Client: My target is a DUF4351 domain-containing protein from a Polyangiaceae bacterium: MNTQEIMDRFQREAELRGERRGELRGELRGELRGRRNTILHLLRRKFGELPPNIAARIQAANADMLEKLEDKLLFASSLDEVFAP

My starting antibody Fv is: VH: QVQLQESGPGLVKPSQTLSLTCTVSGYSDLDWDPINWIRQHPGKGLEWIGYIVNEEVTAYNPSLKSRVTISRDTSKNQFSLKLSSVTAADTAVYYCARSDVSTMYWGQGTLVTVSS VL: DVVMTQSPLSLPVTLGQPASISCRSSQSLQLSNGETYLEWFQQRPGQSPRLLIYGVSNRYSGVPDRFSGSGSGTDFTLKISRVEAEDVGVYYCYQTSRNPETFGQGTKLEIK

A model of the two together, with the target as the first chain:
């Protein structure tokens, strides 16, 4: 295998790794979006209208925040309790 | 505790882009609390510019929406305000502020003067 | 946009006397969730604003109990039961029930 062939192979392998990383990132983003939408739907159904800045917090929530919200949503009697520390 | 500090040029020429940075220290939920930009014109009241939550969700005052961008910098604890095509009417003290559920933390503010 | 109108815009008060500041919104701030997102801020001379009251009537931590908030719908009031020298400054009402978030014009409290 000559120098040019080695360089071409290395470049192709780097491109494939980048493509796979992009696919995994897309799958994780899709999972978070789905969980965010579900929690938004449940909050609106349980408590009614959300102010825009509260809806924005849910739309940007990471996995740790979503887990906390899921735990609180079940038993919270008010919107304030959902977001209380 | 939570501290916010605005930084950037104090003087900007008309038609240029005003660019400010907010550094948020003590931030424990970077992706959750809105980071707001708010300004106060000399001898006047407060005007909400907009906020960003994480790097994906923004909201802007419609009066400024065509000229404003709020973004999160690669350092994750820095947030930027860019306001394009400035005029003397954009002279103000600019604040960043972090909204928690039951509180709001404000930076010191930084004066930006738009003048030739 | 929700327009927030404060009254009065200038409020001279004798030390030790009560003060009252009105804030009226152009739309109801109460959402169907039963909550009302109305806050009061104080800005002392040369300082950044600080939170006094959230959710219409809840005093933020460290705020003296001479400050109280009340109201509902479109009409809200901040009261100071006994004005002290340190209370000089500008007071703002602020709503986050709807975007854009909006402030009142401010009420300048002065000792006369």
């Amino acid at each position: 295998m000559n120098t040019q062939e080695i360089m071409d192979r290395f470049q192709r392998e780097a491109e494939l790794r980048g493509e796979r990383r992009g696919e995994l990132r897309g799958e994780l983003r899709g999972e978070l979006r789905g969980r965010r939408n579900t929690i938004l739907h449940l909050l609106r159904r349980k408590f009614g209208e959300l102010p825009p800045n509260i809806a924005a917090r849910i739309q940007a929530a990471n996995a740790d925040m979503l887990e906390k919200l899921e735990d609180k949503l079940l038993f919270a009697s008010s919107l304030d309790e959902v977001f209380a520390p | 505790q939570v501290q916010l500090q605005e930084s950037g040029p104090g003087l900007v020429k008309p038609s240029q882009t005003l660019s400010l940075t907010c550094t948020v220290s003590g931030y424990s939920d970077l992706d959750w609390d809105p980071i707001n930009w708010i300004r106060q014109h000399p001898g006047k009241g407060l005007e909400w510019i907009g906020y960003i939550v994480n790097e994906e969700v923004t909201a802007y005052n419609p009066s400024l929406k065509s000229r404003v961008t709020i973004s999160r910098d690669t350092s994750k604890n820095q947030f930027s305000l860019k306001l394009s095509s400035v005029t003397a009417a954009d002279t103000a003290v600019y604040y960043c502020a972090r909204s928690d559920v039951s509180t709001m933390y404000w930076g010191q503010g930084t004066l930006v003067t738009v003048s030739s | 946009d929700v327009v927030m109108t404060q009254s009065p815009l200038s409020l001279p008060v004798t030390l030790g006397q009560p003060a009252s500041i009105s804030c009226r919104s152009s739309q109801s701030l109460q959402l169907s969730n039963g909550e009302t997102y109305l806050e009061w801020f104080q800005q002392r001379p040369g300082q950044s604003p600080r939170l006094l009251i959230y959710g219409v009537s809840n005093r933020y931590s460290g705020v003296p109990d001479r400050f109280s908030g009340s109201g509902s719908g479109t009409d809200f009031t901040l009261k100071i039961s006994r004005v002290e020298a340190e209370d000089v400054g500008v007071y703002y009402c602020y709503q986050t029930s709807r975007n854009p978030e909006t402030f009142g014009q401010g009420t300048k409290l002065e000792i006369k």

How does it sit?

Consultant: The structures and binding changes here are a computer model's predictions, not observations. HC and LC mark the antibody's heavy and light chains, each numbered sequentially.

HC Trp32 rests against target Arg57, Met65, Leu69 and Phe83, while HC Asp33 forms a salt bridge with that arginine. HC Tyr51, Val53 and Val57 cover the target helix around Ala56. The LC loops meet target Phe47, Glu49, Pro51 and Pro52.

Client: I only have budget for variants that improve binding. LC Glu35 makes no steady contact. Does LC p.Glu35Lys qualify?

Consultant: It doesn't; predicted binding goes down. No reliable pose emerges, so any harm from reversing the charge is conjecture.

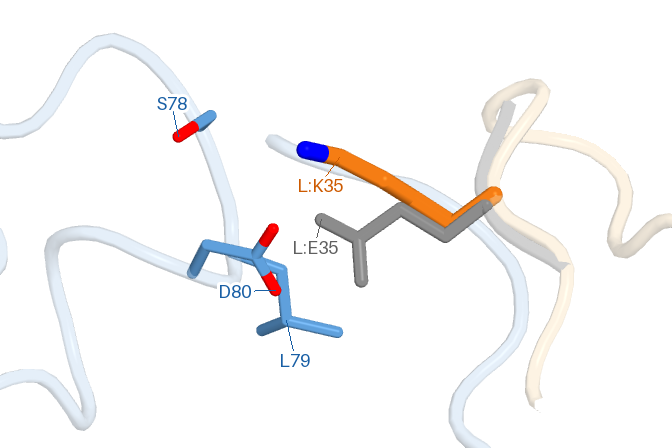
LC p.Glu35Lys near target Ser78, Leu79 and Asp80, with the old side chain gray, the new orange and target residues blue. Throughout, dashed lines are the polar contacts of just the one model drawn; the text counts only contacts that most of the models share.

Client: HC Leu30 also lacks a steady partner. Is HC p.Leu30Asn predicted to bind more strongly?

Consultant: Yes, it appears to. The new amide hydrogen-bonds to target Asn62, which leucine's side chain cannot do, and that probably explains the gain. This becomes the working design.

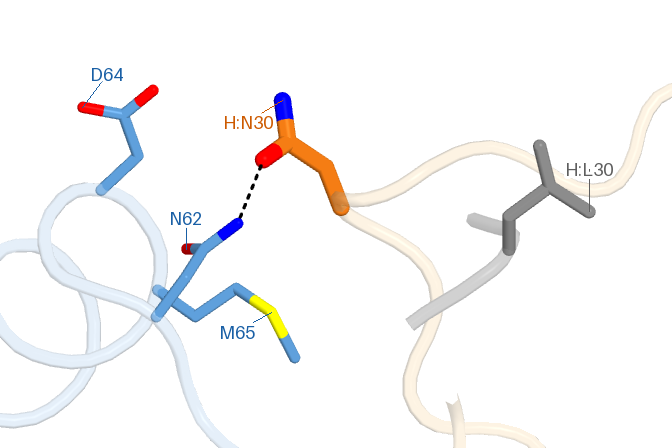
HC p.Leu30Asn beside target Asn62, Asp64 and Met65.

Client: HC Trp32 covers the target's Met65 patch, and LC Leu31 touches target Glu49 and Pro51. Would HC p.Trp32Leu/LC p.Leu31Tyr make the binder better?

Consultant: Probably not; it looks far worse. The complex cannot be placed confidently, and this pairing alone cannot show which swap is responsible.

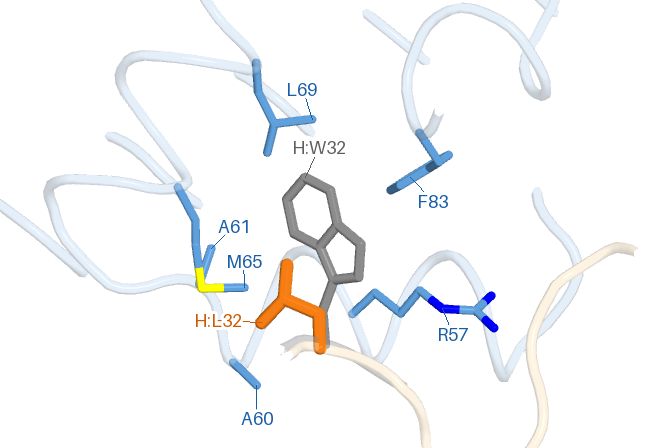
HC p.Trp32Leu among target Arg57, Met65, Leu69 and Phe83.

Client: LC Ser97 grazes target Pro51 and Pro52, and LC Glu101 grazes target Asn53. Does LC p.Ser97Gly/p.Glu101Tyr merit my budget?

Consultant: It doesn't; predicted binding drops sharply. Glycine still grazes the prolines, and tyrosine meets target Pro52 and hydrogen-bonds to the Asn53 backbone, but HC Tyr51 loses its bond to that backbone. The new ring may compete with it, or glycine may loosen the loop.

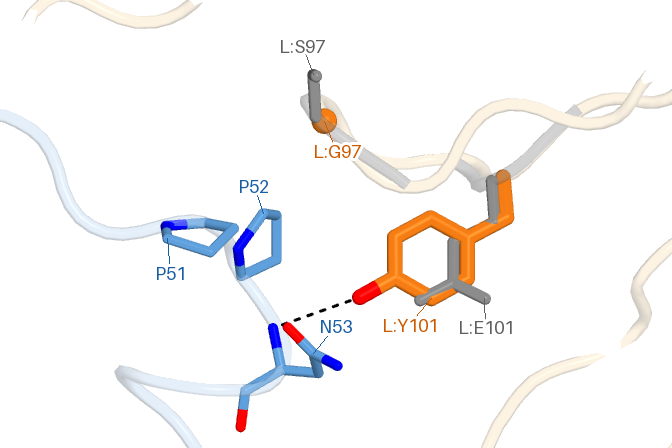
LC p.Ser97Gly/p.Glu101Tyr beside target Pro51, Pro52 and Asn53.

Client: HC Ser102 has no lasting contact. Is HC p.Ser102Arg predicted to bind more strongly?

Consultant: Yes, it appears stronger. The long, positive side chain forms a salt bridge with target Asp80. That apparently outweighs losing HC Tyr51's bond to target Asn53 and LC Asn33's contact with target Phe47. The working design takes this swap.

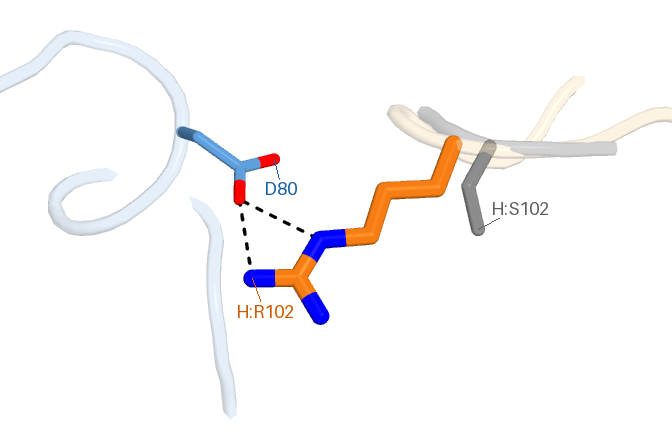
HC p.Ser102Arg beside target Asp80.

Client: HC Asn30 now bonds to target Asn62, HC Arg102 to target Asp80, and LC Ser32 to target Glu49. Would HC p.Asn30Asp/HC p.Arg102Trp/LC p.Ser32Tyr improve things?

Consultant: Probably not; it looks much worse, with no dependable pose. Tryptophan cannot keep the salt bridge, but three polar contact sites change together, so the cause is unresolved.

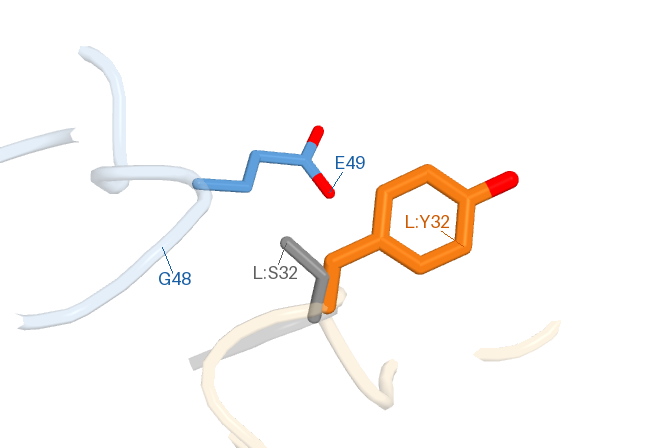
LC p.Ser32Tyr beside target Gly48 and Glu49.

Client: LC Leu31 still lies against target Glu49 and Pro51. Does LC p.Leu31Tyr alone qualify for funding?

Consultant: It doesn't; predicted binding falls steeply, and the pose is uncertain. The larger ring may fit poorly in this version of the loop. This swap could account for the earlier loss alongside HC p.Trp32Leu.

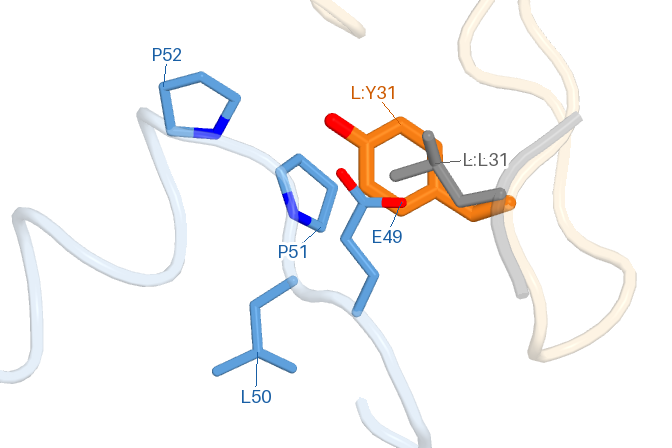
LC p.Leu31Tyr beside target Glu49 through Pro52.

Client: HC Trp32 touches target Arg57, Met65, Leu69 and Phe83, HC Val101 touches target Asp80 and Phe83, and LC Glu35 remains unpartnered. Is HC p.Trp32Leu/HC p.Val101Ile/LC p.Glu35Asp expected to bind more strongly?

Consultant: Yes, it appears so, and all three enter the working design. HC Leu32 trades target Leu69 for Ala61, HC Ile101 adds target Arg57, and LC Asp35 stays free. LC Asn33 gains a bond to the target's Phe47 backbone. The two aliphatic side chains may fit better around the arginine, though no single swap can be credited.

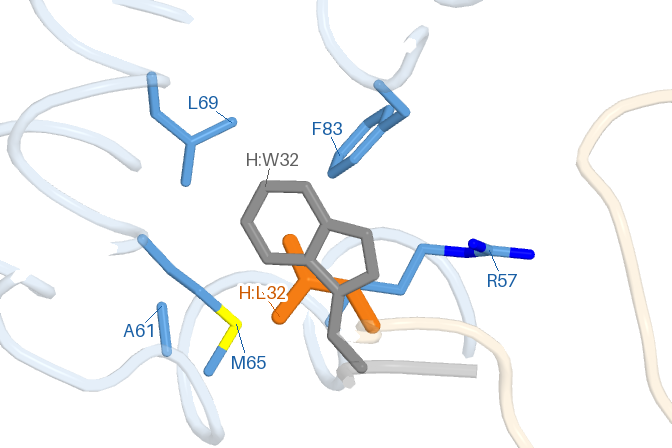
HC p.Trp32Leu among target Arg57, Ala61, Met65, Leu69 and Phe83.

Client: HC Asp33 pairs with target Arg57, HC Asn54 brushes target Ala60 and Met65, and LC Leu31 meets target Glu49 and Pro51. Would HC p.Asp33Glu/HC p.Asn54Leu/LC p.Leu31Ser help?

Consultant: Probably not; it looks far worse and yields no trustworthy pose. A longer acid might misalign the salt bridge, or serine might sacrifice leucine's packing.

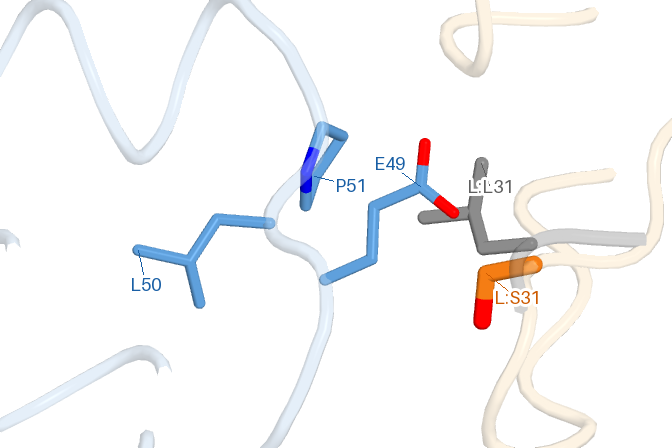
LC p.Leu31Ser beside target Glu49, Leu50 and Pro51.

Client: HC Asn30 now leans on target Met65, HC Leu32 covers target Arg57, Ala61, Met65 and Phe83, and LC Ser97 skims the target prolines. Does HC p.Asn30Tyr/HC p.Leu32Gly/LC p.Ser97Ala qualify?

Consultant: It doesn't; predicted binding is flat. Tyrosine meets target Asp64, glycine only brushes target Arg57, and alanine skims the same prolines. New bonds to the target backbone from HC Tyr51, HC Asn54 and LC Ser32 may offset the lost contacts. The working design stays.

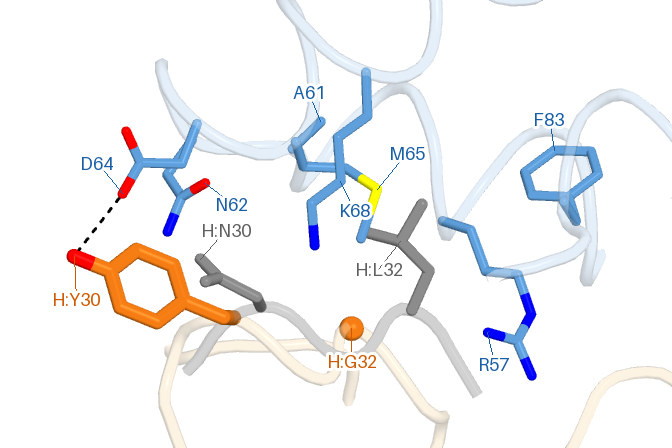
HC p.Asn30Tyr/p.Leu32Gly near target Arg57, Asp64, Met65 and Phe83.

Client: HC Asp29 grazes target Asn62 and Met65, HC Val57 covers target Ala56, Gln59 and Ala60, and LC Asn99 touches target Pro52. Is HC p.Asp29Thr/HC p.Val57Ile/LC p.Asn99Val predicted to bind more strongly?

Consultant: No, it appears much weaker. Threonine makes no steady contact, while isoleucine and valine keep the old partners. LC hydrogen bonds to target Phe47 and Asn53 disappear, but other contacts form, leaving so large a drop unexplained.

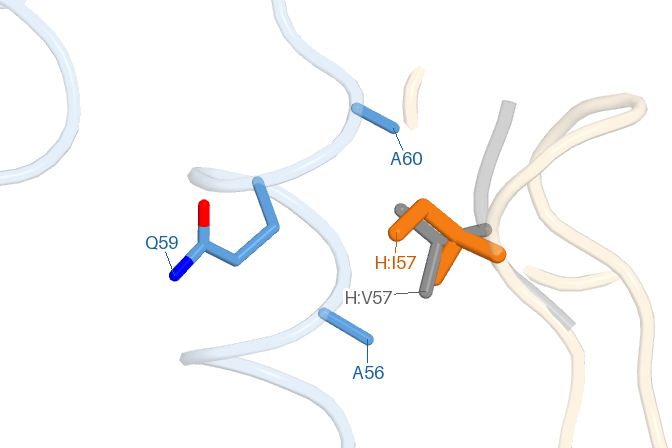
HC p.Val57Ile beside target Ala56, Gln59 and Ala60.

Client: HC Asn54 only skims target Ala60 and Met65, as LC Ser97 does target Pro51 and Pro52. Would HC p.Asn54Gly/LC p.Ser97Ala make the binder better?

Consultant: Probably, yes, and both join the working design. Each new residue stays peripheral, but HC Val53 now reaches target Arg57. Glycine may let that loop settle closer, although neither swap is isolated.

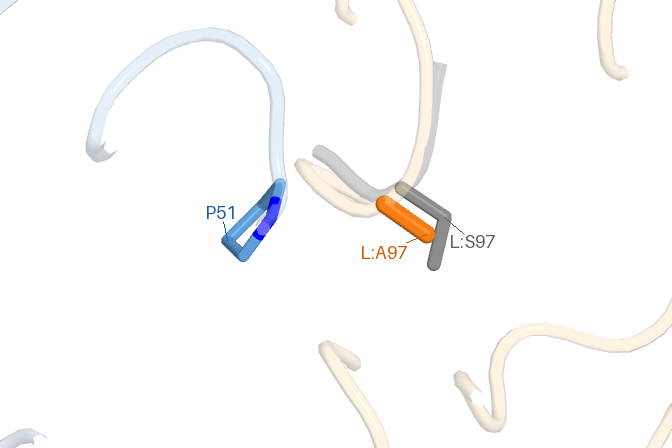
LC p.Ser97Ala beside target Pro51.

Client: LC Gln30 has no steady partner, LC Leu31 touches target Glu49 and Pro51, and LC Asn33 meets target Gly48 and bonds to the Glu49 backbone. Does LC p.Gln30Leu/p.Leu31Tyr/p.Asn33Ser earn funding?

Consultant: It doesn't; modelled binding is level, so the working design stands. LC Leu30 stays free, tyrosine spans target Glu49, Leu50 and Pro51, and serine bonds backbone to backbone with target Phe47. Tyrosine is therefore tolerated here, perhaps because a smaller neighbor lets the loop shift.

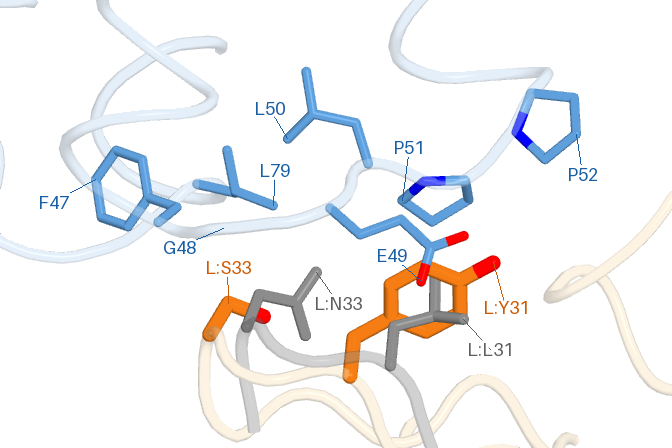
LC p.Leu31Tyr/p.Asn33Ser near target Phe47 through Pro52.

Client: With LC Leu31 still on target Glu49 and Pro51, is LC p.Leu31His predicted to bind more strongly?

Consultant: No, it appears weaker. Histidine keeps both partners, but its polar ring may suit the proline's nonpolar surface less well.

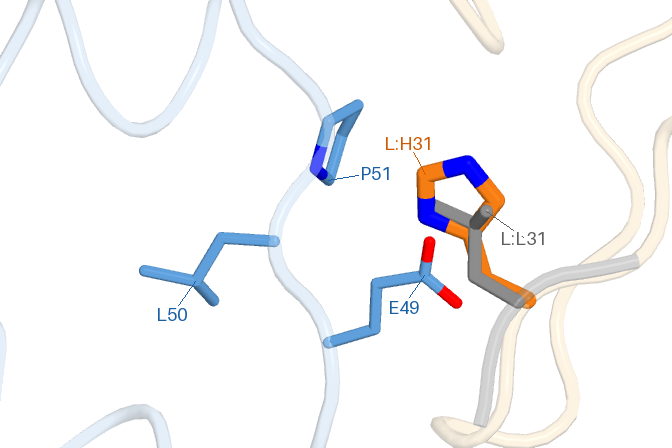
LC p.Leu31His beside target Glu49, Leu50 and Pro51.

Client: LC Tyr37 also rests on target Pro51. Would LC p.Tyr37Glu be an improvement?

Consultant: Probably not; it looks far worse. Glutamate still touches the proline, but a charged group is probably a poor substitute for an aromatic face. LC Asn33's hydrogen bond also moves from the target's Glu49 backbone to that of Phe47.

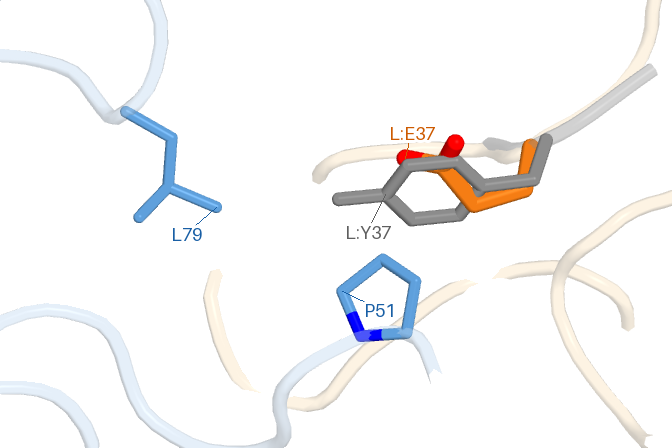
LC p.Tyr37Glu near target Pro51 and Leu79.

Client: HC Gly54 brushes target Ala60, HC Ile101 covers target Arg57, Asp80 and Phe83, and LC Asn99 meets target Pro52. Does HC p.Gly54Ser/HC p.Ile101Trp/LC p.Asn99His qualify?

Consultant: It doesn't; predicted binding is about the same. Serine and histidine keep the old partners. Tryptophan spreads over target Ile54, Leu79, Asp80, Phe83 and Ala84, hydrogen-bonding to Asp80. However, both this position and HC Val53 lose target Arg57, which may cancel the benefit.

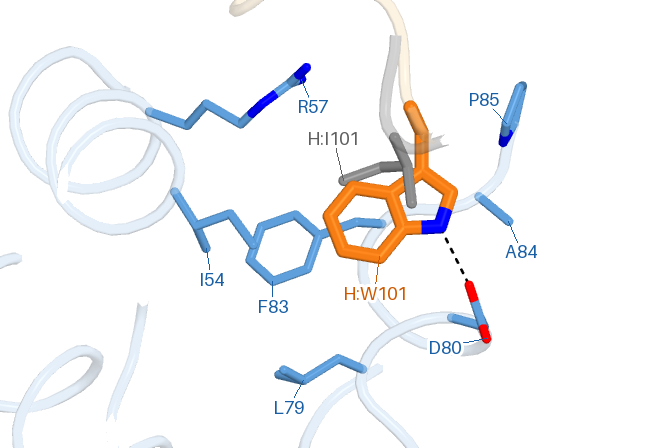
HC p.Ile101Trp among target Ile54, Arg57, Leu79, Asp80, Phe83 and Ala84.

Client: Which design comes out best?

Consultant: The working design with HC p.Leu30Asn/p.Trp32Leu/p.Asn54Gly/p.Val101Ile/p.Ser102Arg and LC p.Glu35Asp/p.Ser97Ala. It has a confidently modelled interface and is predicted to bind far better than the start: VH: QVQLQESGPGLVKPSQTLSLTCTVSGYSDNDLDPINWIRQHPGKGLEWIGYIVGEEVTAYNPSLKSRVTISRDTSKNQFSLKLSSVTAADTAVYYCARSDIRTMYWGQGTLVTVSS VL: DVVMTQSPLSLPVTLGQPASISCRSSQSLQLSNGDTYLEWFQQRPGQSPRLLIYGVSNRYSGVPDRFSGSGSGTDFTLKISRVEAEDVGVYYCYQTARNPETFGQGTKLEIK

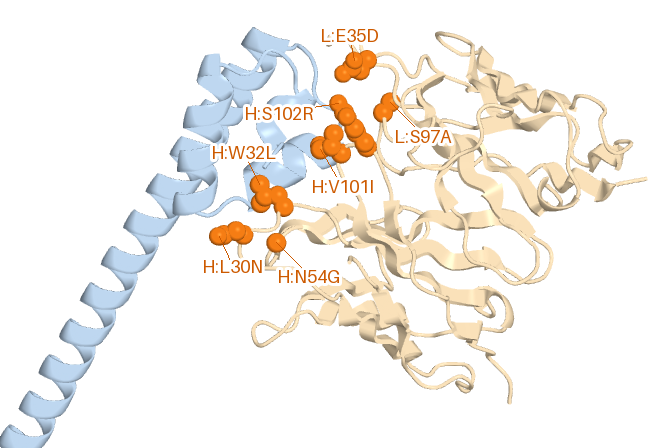
The final complex, with the target pale blue, the binder pale orange and side chains that differ from the start as orange spheres.

Client: What does this target want from a binder?

Consultant: The predictions favor surrounding target Arg57, with HC Asp33 supplying the opposite charge and HC Leu32, Pro34, Val53 and Ile101 the nonpolar packing. HC Tyr51 and Val57 cover the same helix. At the edges, they favor an amide at HC 30 and an arginine at HC 102 to reach target Asp80, with small residues at HC 54 and LC 97.

Target Pro51 is best served by LC Leu31 and Tyr37, while LC Ser32 and Asn33 hydrogen-bond to the nearby target backbone. The predictions discourage lysine at LC 35, glutamate at LC 37, and histidine or tyrosine as a lone swap at LC 31. Avoid choosing bulk merely for extra contacts, which do not reliably improve predicted binding.